# Fitting an antibody to a viral glutaredoxin

The target is glutaredoxin from Campanilevirus: MITIMSKEGCPYCERAIKISEIRGVNHLVLKLGSDFSREEMIAKAPKGHETFPLILDHKDQPIGGFKEYSEWLVNGGK

The starting binder is an antibody Fv, made of heavy and light variable domains: VH: EVQLQQSGPELVKPGASVKMSCKASGYSLTNSHIHWVKQKPGQGLEWIGYIYPGDGDTKYNEKFKGKATLTSDKSSSTAYMELSSLTSEDSAVYYCARLSKEEYWGQGTLVTVSA VL: DIVMTQSPATLSVTPGDRVSLSCRASQSIVKQVHWYRQKSHESPRLLIKYADFLESGIPSRFSGSGSGSDFTLSINSVEPEDVGVYYCQNVLGFPLTFGSGTKLEIK

The predicted pose of the binder on its target:
Amino acid sequence: MITIMSKEGCPYCERAIKISEIRGVNHLVLKLGSDFSREEMIAKAPKGHETFPLILDHKDQPIGGFKEYSEWLVNGGK
Amino acid sequence: EVQLQQSGPELVKPGASVKMSCKASGYSLTNSHIHWVKQKPGQGLEWIGYIYPGDGDTKYNEKFKGKATLTSDKSSSTAYMELSSLTSEDSAVYYCARLSKEEYWGQGTLVTVSA
Amino acid sequence: DIVMTQSPATLSVTPGDRVSLSCRASQSIVKQVHWYRQKSHESPRLLIKYADFLESGIPSRFSGSGSGSDFTLSINSVEPEDVGVYYCQNVLGFPLTFGSGTKLEIK
């Protein structure tokens, strides 16, 4: 199960969620504020990644943002 | 600098098999998927499948199952595709590509199947 | 399989023209489409990722748009070096199908 760290009003977050639904990827959506702080997101992110979404793999390791997630999907989830 | 260097052209007879290579340099082969793409002369592109050389995992377009076999050799940093039971429909240029953060394509291998 | 339909099949233009190339997916692929240009006797070259991300090193005259099943590649002022065949590619799911291509040529 992958994790999508999202915020309200985030088009790339919505896109990542929608492609996960269509692809049938088991995923958990967390929301900024209610589920985590910005500092917590930055701490889990690759160096220099401060934008939304942040997507984590099944081992809670960062995949990256929307582009990195899209690439991960076309490469068999690796 | 990342490069994908493909083997040279092949002229083969119907019913035979051919194995072509895609040698990677400038990165570790085991860290990226290698995708394969077919292009018949004067025609468009068809995705064949990929291999992840780190663990040998493959995925095939159903159209090419039984036709194409993808393998790799970590020690030589080389990915391979074998085409079996060749017919004239297999005459094409075959590309290997790394479809990752930075995209790289090999120069193509021309396969000509002729009686 | 997701079918990618490109139109027109051939487009003849004059340098400086603004052009738009169409790509339609047989089902929604959100924005998961790549665009390539292939010049004669060359490998395909990636121009646009995920509908609207311009690849590094590609001139700013190229742009992409669309969502769902309808996508457009635009060249706002065609140059002679832009001749070639343009392909869209489904990158939502497997197989990673390509369109049949649009050939761009100079009059």
């Amino acid at each position: 199960m992958i994790t999508i760290m999202s915020k309200e009003g985030c088009p790339y977050c919505e896109r990542a969620i929608k492609i996960s639904e269509i692809r049938g990827v088991n995923h958990l959506v967390l929301k900024l504020g209610s589920d985590f702080s910005r500092e917590e997101m930055i701490a889990k992110a690759p160096k220099g990644h401060e934008t939304f979404p942040l997507i984590l793999d099944h081992k809670d390791q960062p995949i990256g943002g929307f582009k990195e997630y899209s690439e991960w999907l076309v490469n068999g989830g690796k | 600098e990342v490069q994908l260097q493909q083997s040279g052209p092949e002229l083969v007879k119907p019913g035979a098999s051919v194995k072509m290579s895609c040698k990677a340099s400038g990165y570790s082969l085991t860290n990226s998927h290698i995708h394969w793409v077919k292009q018949k002369p004067g025609q468009g592109l068809e995705w064949i499948g990929y291999i992840y050389p780190g663990d040998g995992d493959t995925k095939y377009n159903e159209k090419f199952k039984g036709k194409a076999t993808l393998t790799s050799d970590k020690s030589s940093s080389t990915a391979y595709m074998e085409l079996s039971s060749l017919t004239s429909e297999d005459s094409a240029v075959y590309y290997c590509a790394r479809l990752s953060k930075e995209e790289y394509w090999g120069q193509g291998t021309l396969v000509t199947v002729s009686a | 399989d997701i079918v990618m339909t490109q139109s027109p099949a051939t487009l003849s233009v004059t340098p400086g023209d603004r052009v738009s190339l169409s790509c339609r997916a047989s089902q929604s692929i959100v924005k998961q489409v790549h665009w390539y240009r292939q010049k004669s006797h060359e490998s395909p070259r990636l121009l646009i990722k995920y509908a609207d991300f311009l690849e590094s090193g590609i001139p700013s005259r190229f742009s992409g748009s669309g969502s769902g099943s309808d996508f457009t590649l635009s060249i706002n002022s065609v140059e002679p070096e832009d001749v070639g065949v343009y392909y869209c590619q489904n990158v939502l799911g497997f197989p990673l199908t390509f369109g049949s291509g649009t050939k761009l040529e100079i009059k």

The site spans two helical stretches of the target, Tyr12 to Arg23 and Phe66 to Asn75, plus a tail carrying Gly76 and Lys78. The light chain initially lies across both stretches, while the heavy chain meets Glu71, Asn75 and the tail. All structures and binding outcomes here come from computation, not measurement.

Numbering runs sequentially along each chain, and the antibody's binding loops are called CDRs. Each round is compared with the current lead, beginning with the starting design.

## The target's tail and helical face

Problem: In round 1, what comes of mutating heavy His33 to Glu in CDR-H1?

Solution: A large predicted loss, so the starting design stays. The histidine hydrogen-bonds to the backbone of target Asn75 and rests against Asn75 and Lys78. The variant cannot be placed reliably, leaving its contacts unknown. One possibility is that this partly enclosed position accommodates a negative charge poorly.

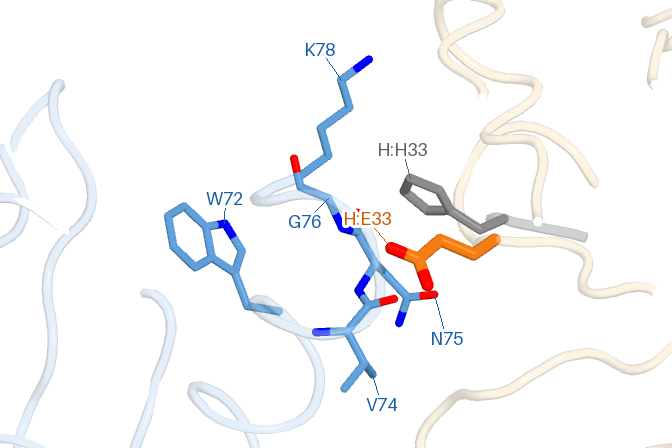
Heavy His33 to Glu, overlaid on the earlier pose near target Asn75 and Lys78, with the old side chain gray, the new one orange and target residues blue. Here and below, any dashes link polar atoms that lie close in one sampled model; only those that persist from model to model count as bonds in the text.

Problem: How does light Lys31 to Phe, in CDR-L1, fare in round 2?

Solution: The calculation favors it, and it joins the current lead. Lysine holds a positive charge close to target Arg15. Phenylalanine lies against the same arginine without that charge, so relief of repulsion is a likely explanation. Nearby, light Val30 gains contact with target Ile22.

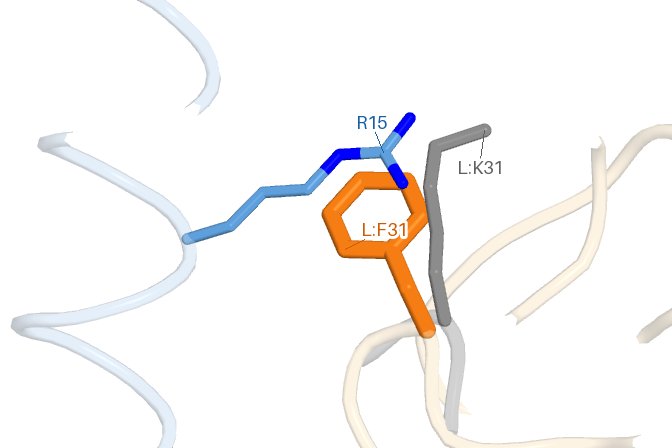
Light Lys31 to Phe beside target Arg15.

Problem: Round 3 changes light Tyr50 to Trp in CDR-L2. What follows?

Solution: A predicted gain, which is carried forward. The tyrosine contacts target Phe66, Lys67 and Ser70, with hydrogen bonds to Arg15 and the Glu71 backbone. Tryptophan gives up those bonds but keeps the packing and extends it to target Glu71 and Val74. Its broader ring plausibly covers this helix better. Heavy Tyr50, heavy Asp57 and light Phe94 also gain contacts with the tail.

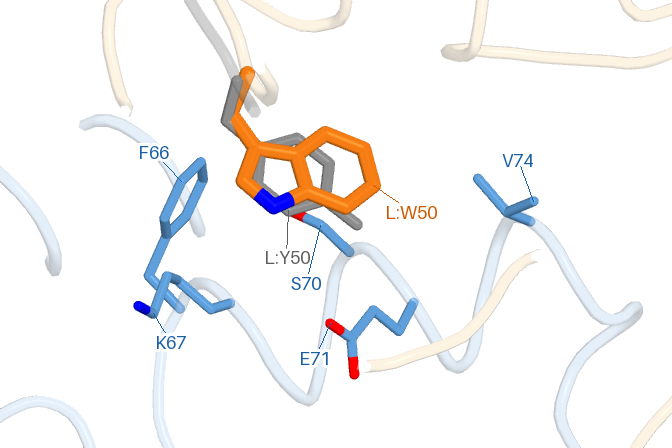
Light Tyr50 to Trp with target Phe66, Lys67, Ser70, Glu71 and Val74.

Problem: What does heavy Tyr52 to Val, in CDR-H2, do in round 4?

Solution: It is predicted to be damaging and is dropped. Tyrosine leans on target Lys78, whereas valine makes no lasting target contact, probably because it is too short. Packing also disappears between heavy Asp57 and target Lys78, and between light Trp50 and target Val74, although light Val91 and Leu96 pick up Val74.

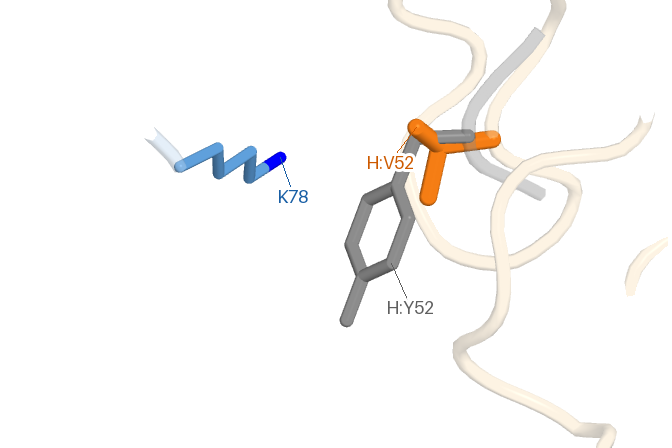
Heavy Tyr52 to Val near target Lys78.

Problem: Where does light Phe31 to Gln leave the design in round 5?

Solution: About level in the calculation, so phenylalanine stays. Glutamine keeps the packing against target Arg15, adds a hydrogen bond to it and reaches Phe66. Among the losses is a salt bridge from light Asp52 to Arg15. That two such different neutral residues perform alike suggests that removing lysine's charge matters more than adding a ring.

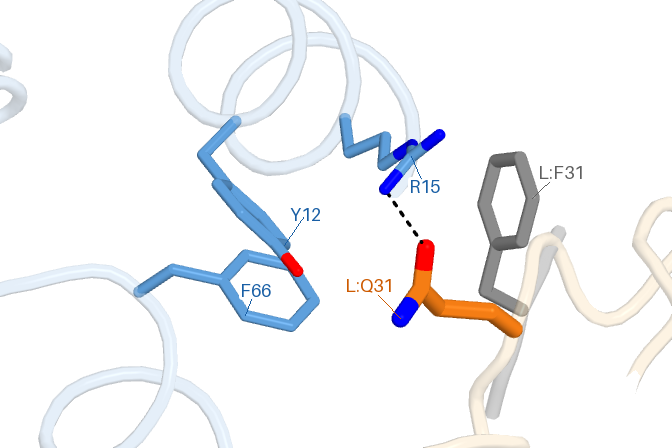
Light Phe31 to Gln with target Tyr12, Arg15 and Phe66.

## The CDR3 loops and the patch around target Ile22

Problem: Round 6 pairs heavy Ser100 to Lys in CDR-H3 with light Gly93 to Leu in CDR-L3. What is the result?

Solution: The pair is predicted to be advantageous, and both mutations enter the current lead. Light Gly93 only grazes target Arg23, while leucine supplies a side chain that settles against Ile22 and Arg23. Heavy Ser100 brushes target Glu71, and lysine makes similarly faint contact with Glu71, Asn75 and Lys78. The leucine's packing is the more visible change, but neither mutation is tested alone, so neither can take the credit.

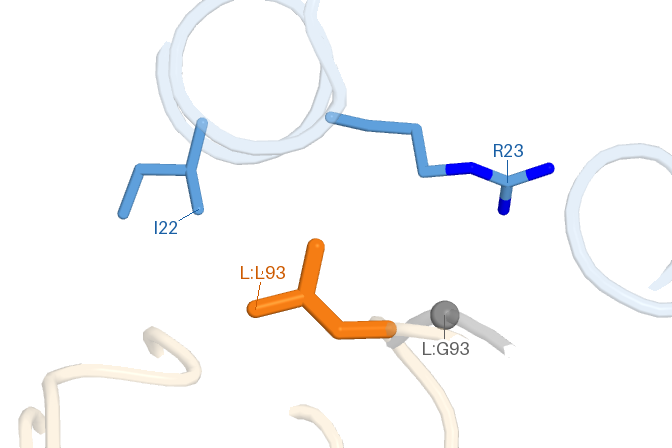
Light Gly93 to Leu beside target Ile22 and Arg23.

Problem: What happens in round 7 with light Ser28 to Pro, in CDR-L1?

Solution: The calculation disfavors it, and serine remains. A glancing contact with target Ile22 vanishes, light Leu93 also loses Ile22, and light Lys49 loses a salt bridge to target Glu71. Proline restricts the backbone, so the cost may lie in loop shape more than in the small contact serine makes.

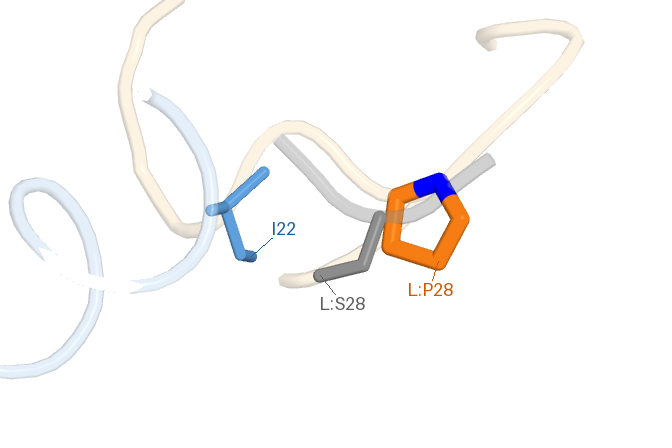
Light Ser28 to Pro near target Ile22.

Problem: How does the design respond to light Leu92 to Gln, in CDR-L3, in round 8?

Solution: With a large predicted loss, so leucine is retained. Both residues sit against target Ile19 and Ile22 and hydrogen-bond to Arg23 through their own backbone, so these contacts alone do not explain the drop. A polar amide is probably a poor partner for two hydrophobic isoleucines. Elsewhere, light Gln32 loses target Phe66 and light Phe94 loses target Arg23.

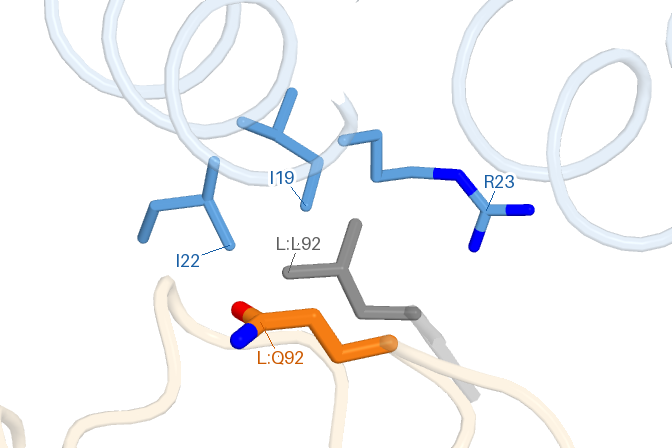
Light Leu92 to Gln with target Ile19, Ile22 and Arg23.

Problem: Round 9 takes heavy Leu99 to Phe in CDR-H3. How does it compare?

Solution: It brings a predicted gain and becomes part of the current lead. Leucine only skims target Asn75. Phenylalanine packs against Val74 and forms a hydrogen bond from its backbone to Asn75. The larger ring may fill this space more fully, even though light Leu96 gives up its own contact with target Val74.

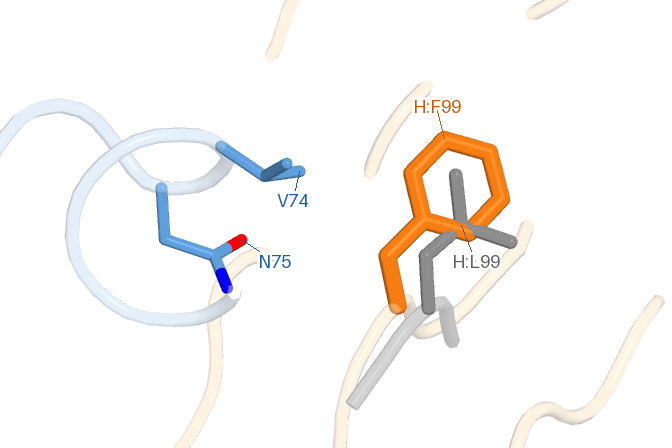
Heavy Leu99 to Phe beside target Val74 and Asn75.

## CDR-L1 and the heavy loops around target Asn75

Problem: What does light Phe31 to Gln do against this newer lead, in round 10?

Solution: The prediction is essentially unchanged, and phenylalanine stays. Both residues contact target Arg15, and glutamine again adds a hydrogen bond to it and packing with Phe66. Light Asp52 loses its Arg15 salt bridge and light Trp50 loses Phe66, so the changes may cancel.

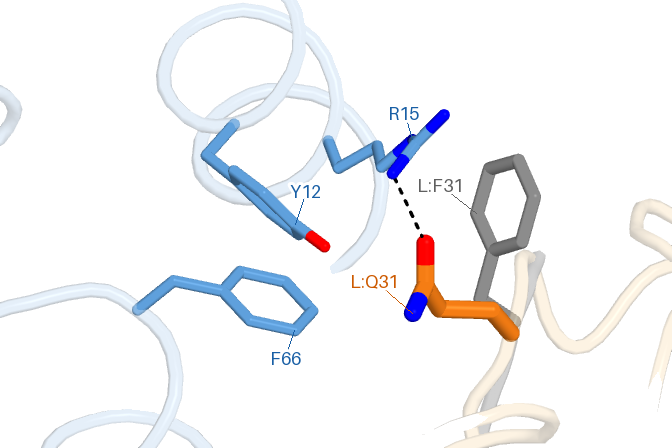
Light Phe31 to Gln among target Tyr12, Arg15 and Phe66.

Problem: In round 11, what is the effect of heavy Tyr50 to Phe, in CDR-H2?

Solution: It is predicted to be tolerated, without displacing the current lead. Either ring lies against target Asn75 and Gly76, which suggests that the tyrosine hydroxyl contributes little here.

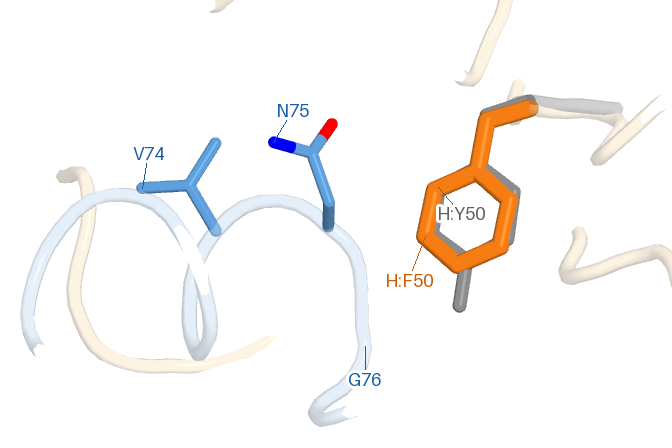
Heavy Tyr50 to Phe with target Val74, Asn75 and Gly76.

Problem: How does light Ser28 to Gly turn out in round 12?

Solution: The calculation is indifferent, so serine is kept. Glycine grazes target Ile22 just as serine does. The serine side chain appears dispensable, which fits a backbone explanation for the proline result.

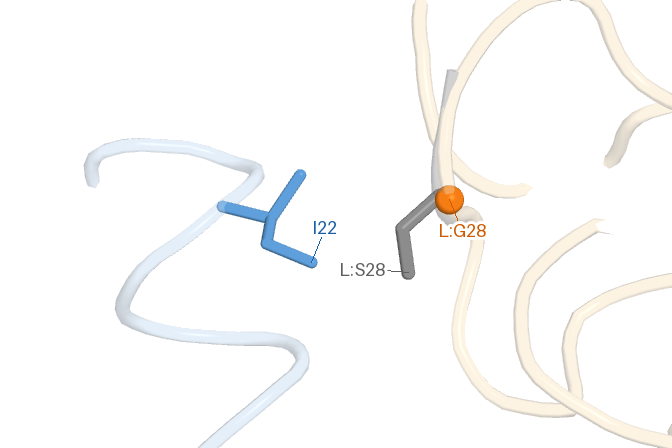
Light Ser28 to Gly near target Ile22.

Problem: Round 13 mutates heavy His33 to Ser. What changes?

Solution: There is no clear predicted gain or loss, and histidine stays. Serine preserves both the packing with target Asn75 and the hydrogen bond to its backbone, but no longer reaches Lys78. Losing the histidine ring is therefore unlikely to be the whole reason glutamate fares badly.

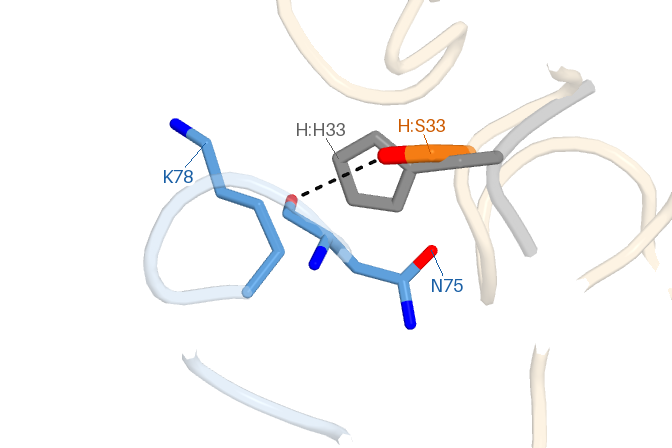
Heavy His33 to Ser beside target Asn75 and Lys78.

Problem: What comes of combining heavy Tyr50 to Phe with heavy Glu102 to Pro, in CDR-H3, in round 14?

Solution: The pair is predicted to be neutral, and neither mutation is adopted. The ring still meets target Asn75 and Gly76, while heavy position 102 has no persistent target contact as either residue. Proline seems acceptable here, unlike at light position 28.

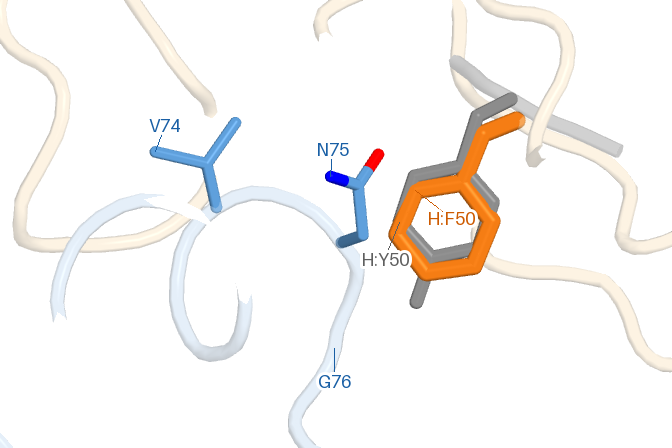
Heavy Tyr50 to Phe near target Val74, Asn75 and Gly76.

Problem: How does light Ser28 to Tyr fare in round 15?

Solution: It comes out about even in the calculation, leaving the current lead in place. Tyrosine turns serine's faint touch on target Ile22 into fuller packing. Other light chain residues already cover that isoleucine, so further contact may have little to offer.

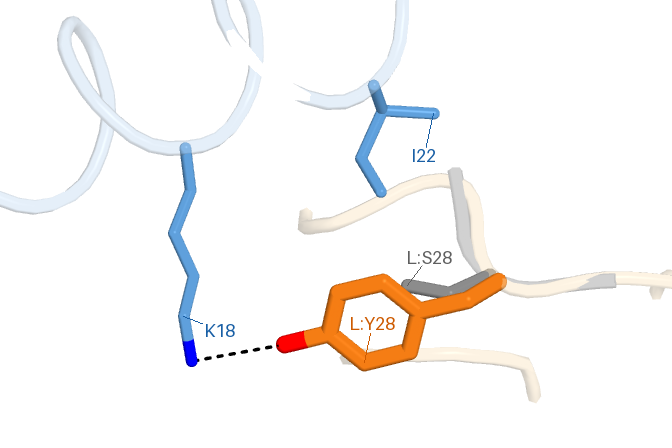
Light Ser28 to Tyr with target Lys18 and Ile22.

Problem: What does round 16 show for heavy His33 to Tyr?

Solution: Tyrosine is predicted to be tolerated but no better, so histidine remains. The new ring contacts target Asn75 and Gly76, without histidine's hydrogen bond or its Lys78 contact. A salt bridge from heavy Asp57 to target Lys78 goes, while one from light Lys49 to target Glu71 appears. With small and large neutral residues both accepted, charge looks like the best explanation for the glutamate result.

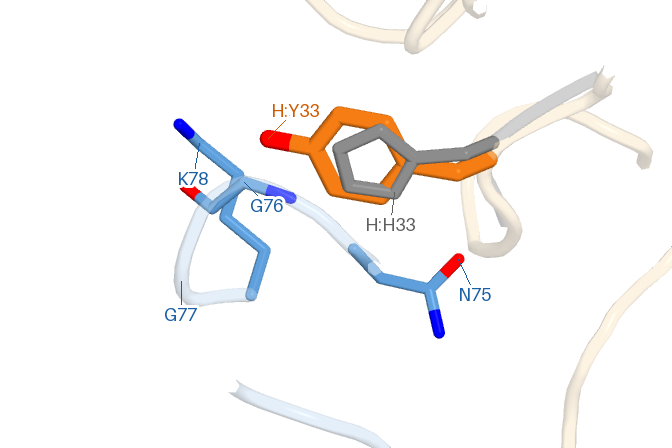
Heavy His33 to Tyr with target Asn75, Gly76, Gly77 and Lys78.

Problem: Round 17 switches heavy Lys100 to Glu. What is the outcome?

Solution: The prediction hardly moves, and lysine is kept. In the current lead, lysine rests against target Glu71, whereas glutamate only brushes Glu71 and Asn75. Heavy Asp55 loses its salt bridge to target Lys78 and heavy Lys101 its hydrogen bond to Glu71, while light Lys49 gains a Glu71 salt bridge. A positive charge at heavy position 100 appears unnecessary.

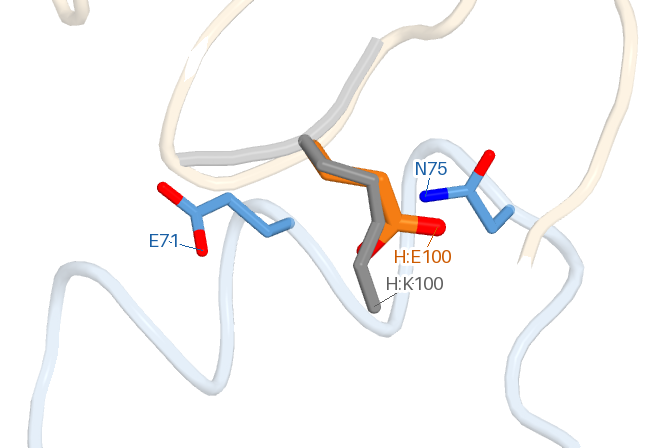
Heavy Lys100 to Glu near target Glu71 and Asn75.

## The whole interface

The best design overall is the lead from round 9. It carries light Lys31 to Phe, Tyr50 to Trp and Gly93 to Leu, together with heavy Ser100 to Lys and Leu99 to Phe. It shows a large predicted gain over the start, and its interface is modelled with confidence.

Its sequence is: VH: EVQLQQSGPELVKPGASVKMSCKASGYSLTNSHIHWVKQKPGQGLEWIGYIYPGDGDTKYNEKFKGKATLTSDKSSSTAYMELSSLTSEDSAVYYCARFKKEEYWGQGTLVTVSA VL: DIVMTQSPATLSVTPGDRVSLSCRASQSIVFQVHWYRQKSHESPRLLIKWADFLESGIPSRFSGSGSGSDFTLSINSVEPEDVGVYYCQNVLLFPLTFGSGTKLEIK

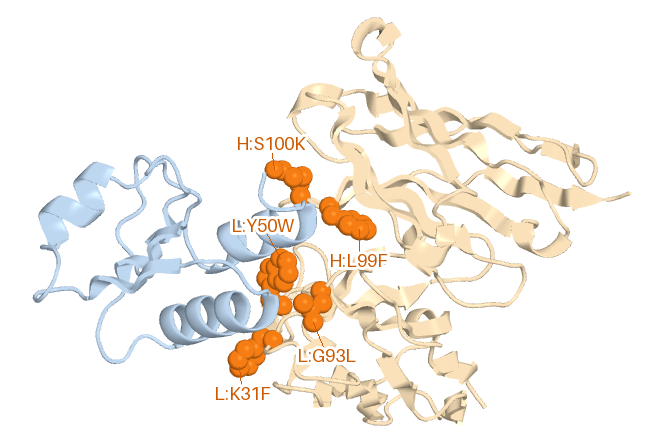
The final complex, with the target pale blue, the binder pale orange and side chains that differ from the start as orange spheres.

On the target's helices, the predictions favor broad hydrophobic and aromatic coverage. Light Trp50 spans the surface from target Phe66 to Val74, and heavy Phe99 also covers Val74. Light Val30 and Leu92 meet target Ile19 and Ile22, with leucine strongly preferred to glutamine at light position 92. Beside target Arg15, light position 31 does best uncharged, as either phenylalanine or glutamine. Light Leu93, against target Arg23, is supported only as part of a pair with heavy Lys100.

Around the tail, the modelled interface is more polar. Heavy His33 and His35 hydrogen-bond to target Asn75, and heavy Asp55 and Asp57 form salt bridges with target Lys78, though of these four only His33 is varied. That position accepts neutral residues of quite different sizes. Heavy position 50 takes tyrosine or phenylalanine, and heavy position 52 prefers tyrosine to valine.

The predictions argue most strongly against glutamate at heavy position 33 and a polar amide at light position 92. They also disfavor lysine facing target Arg15, a short valine at heavy position 52, and proline at the otherwise permissive light position 28.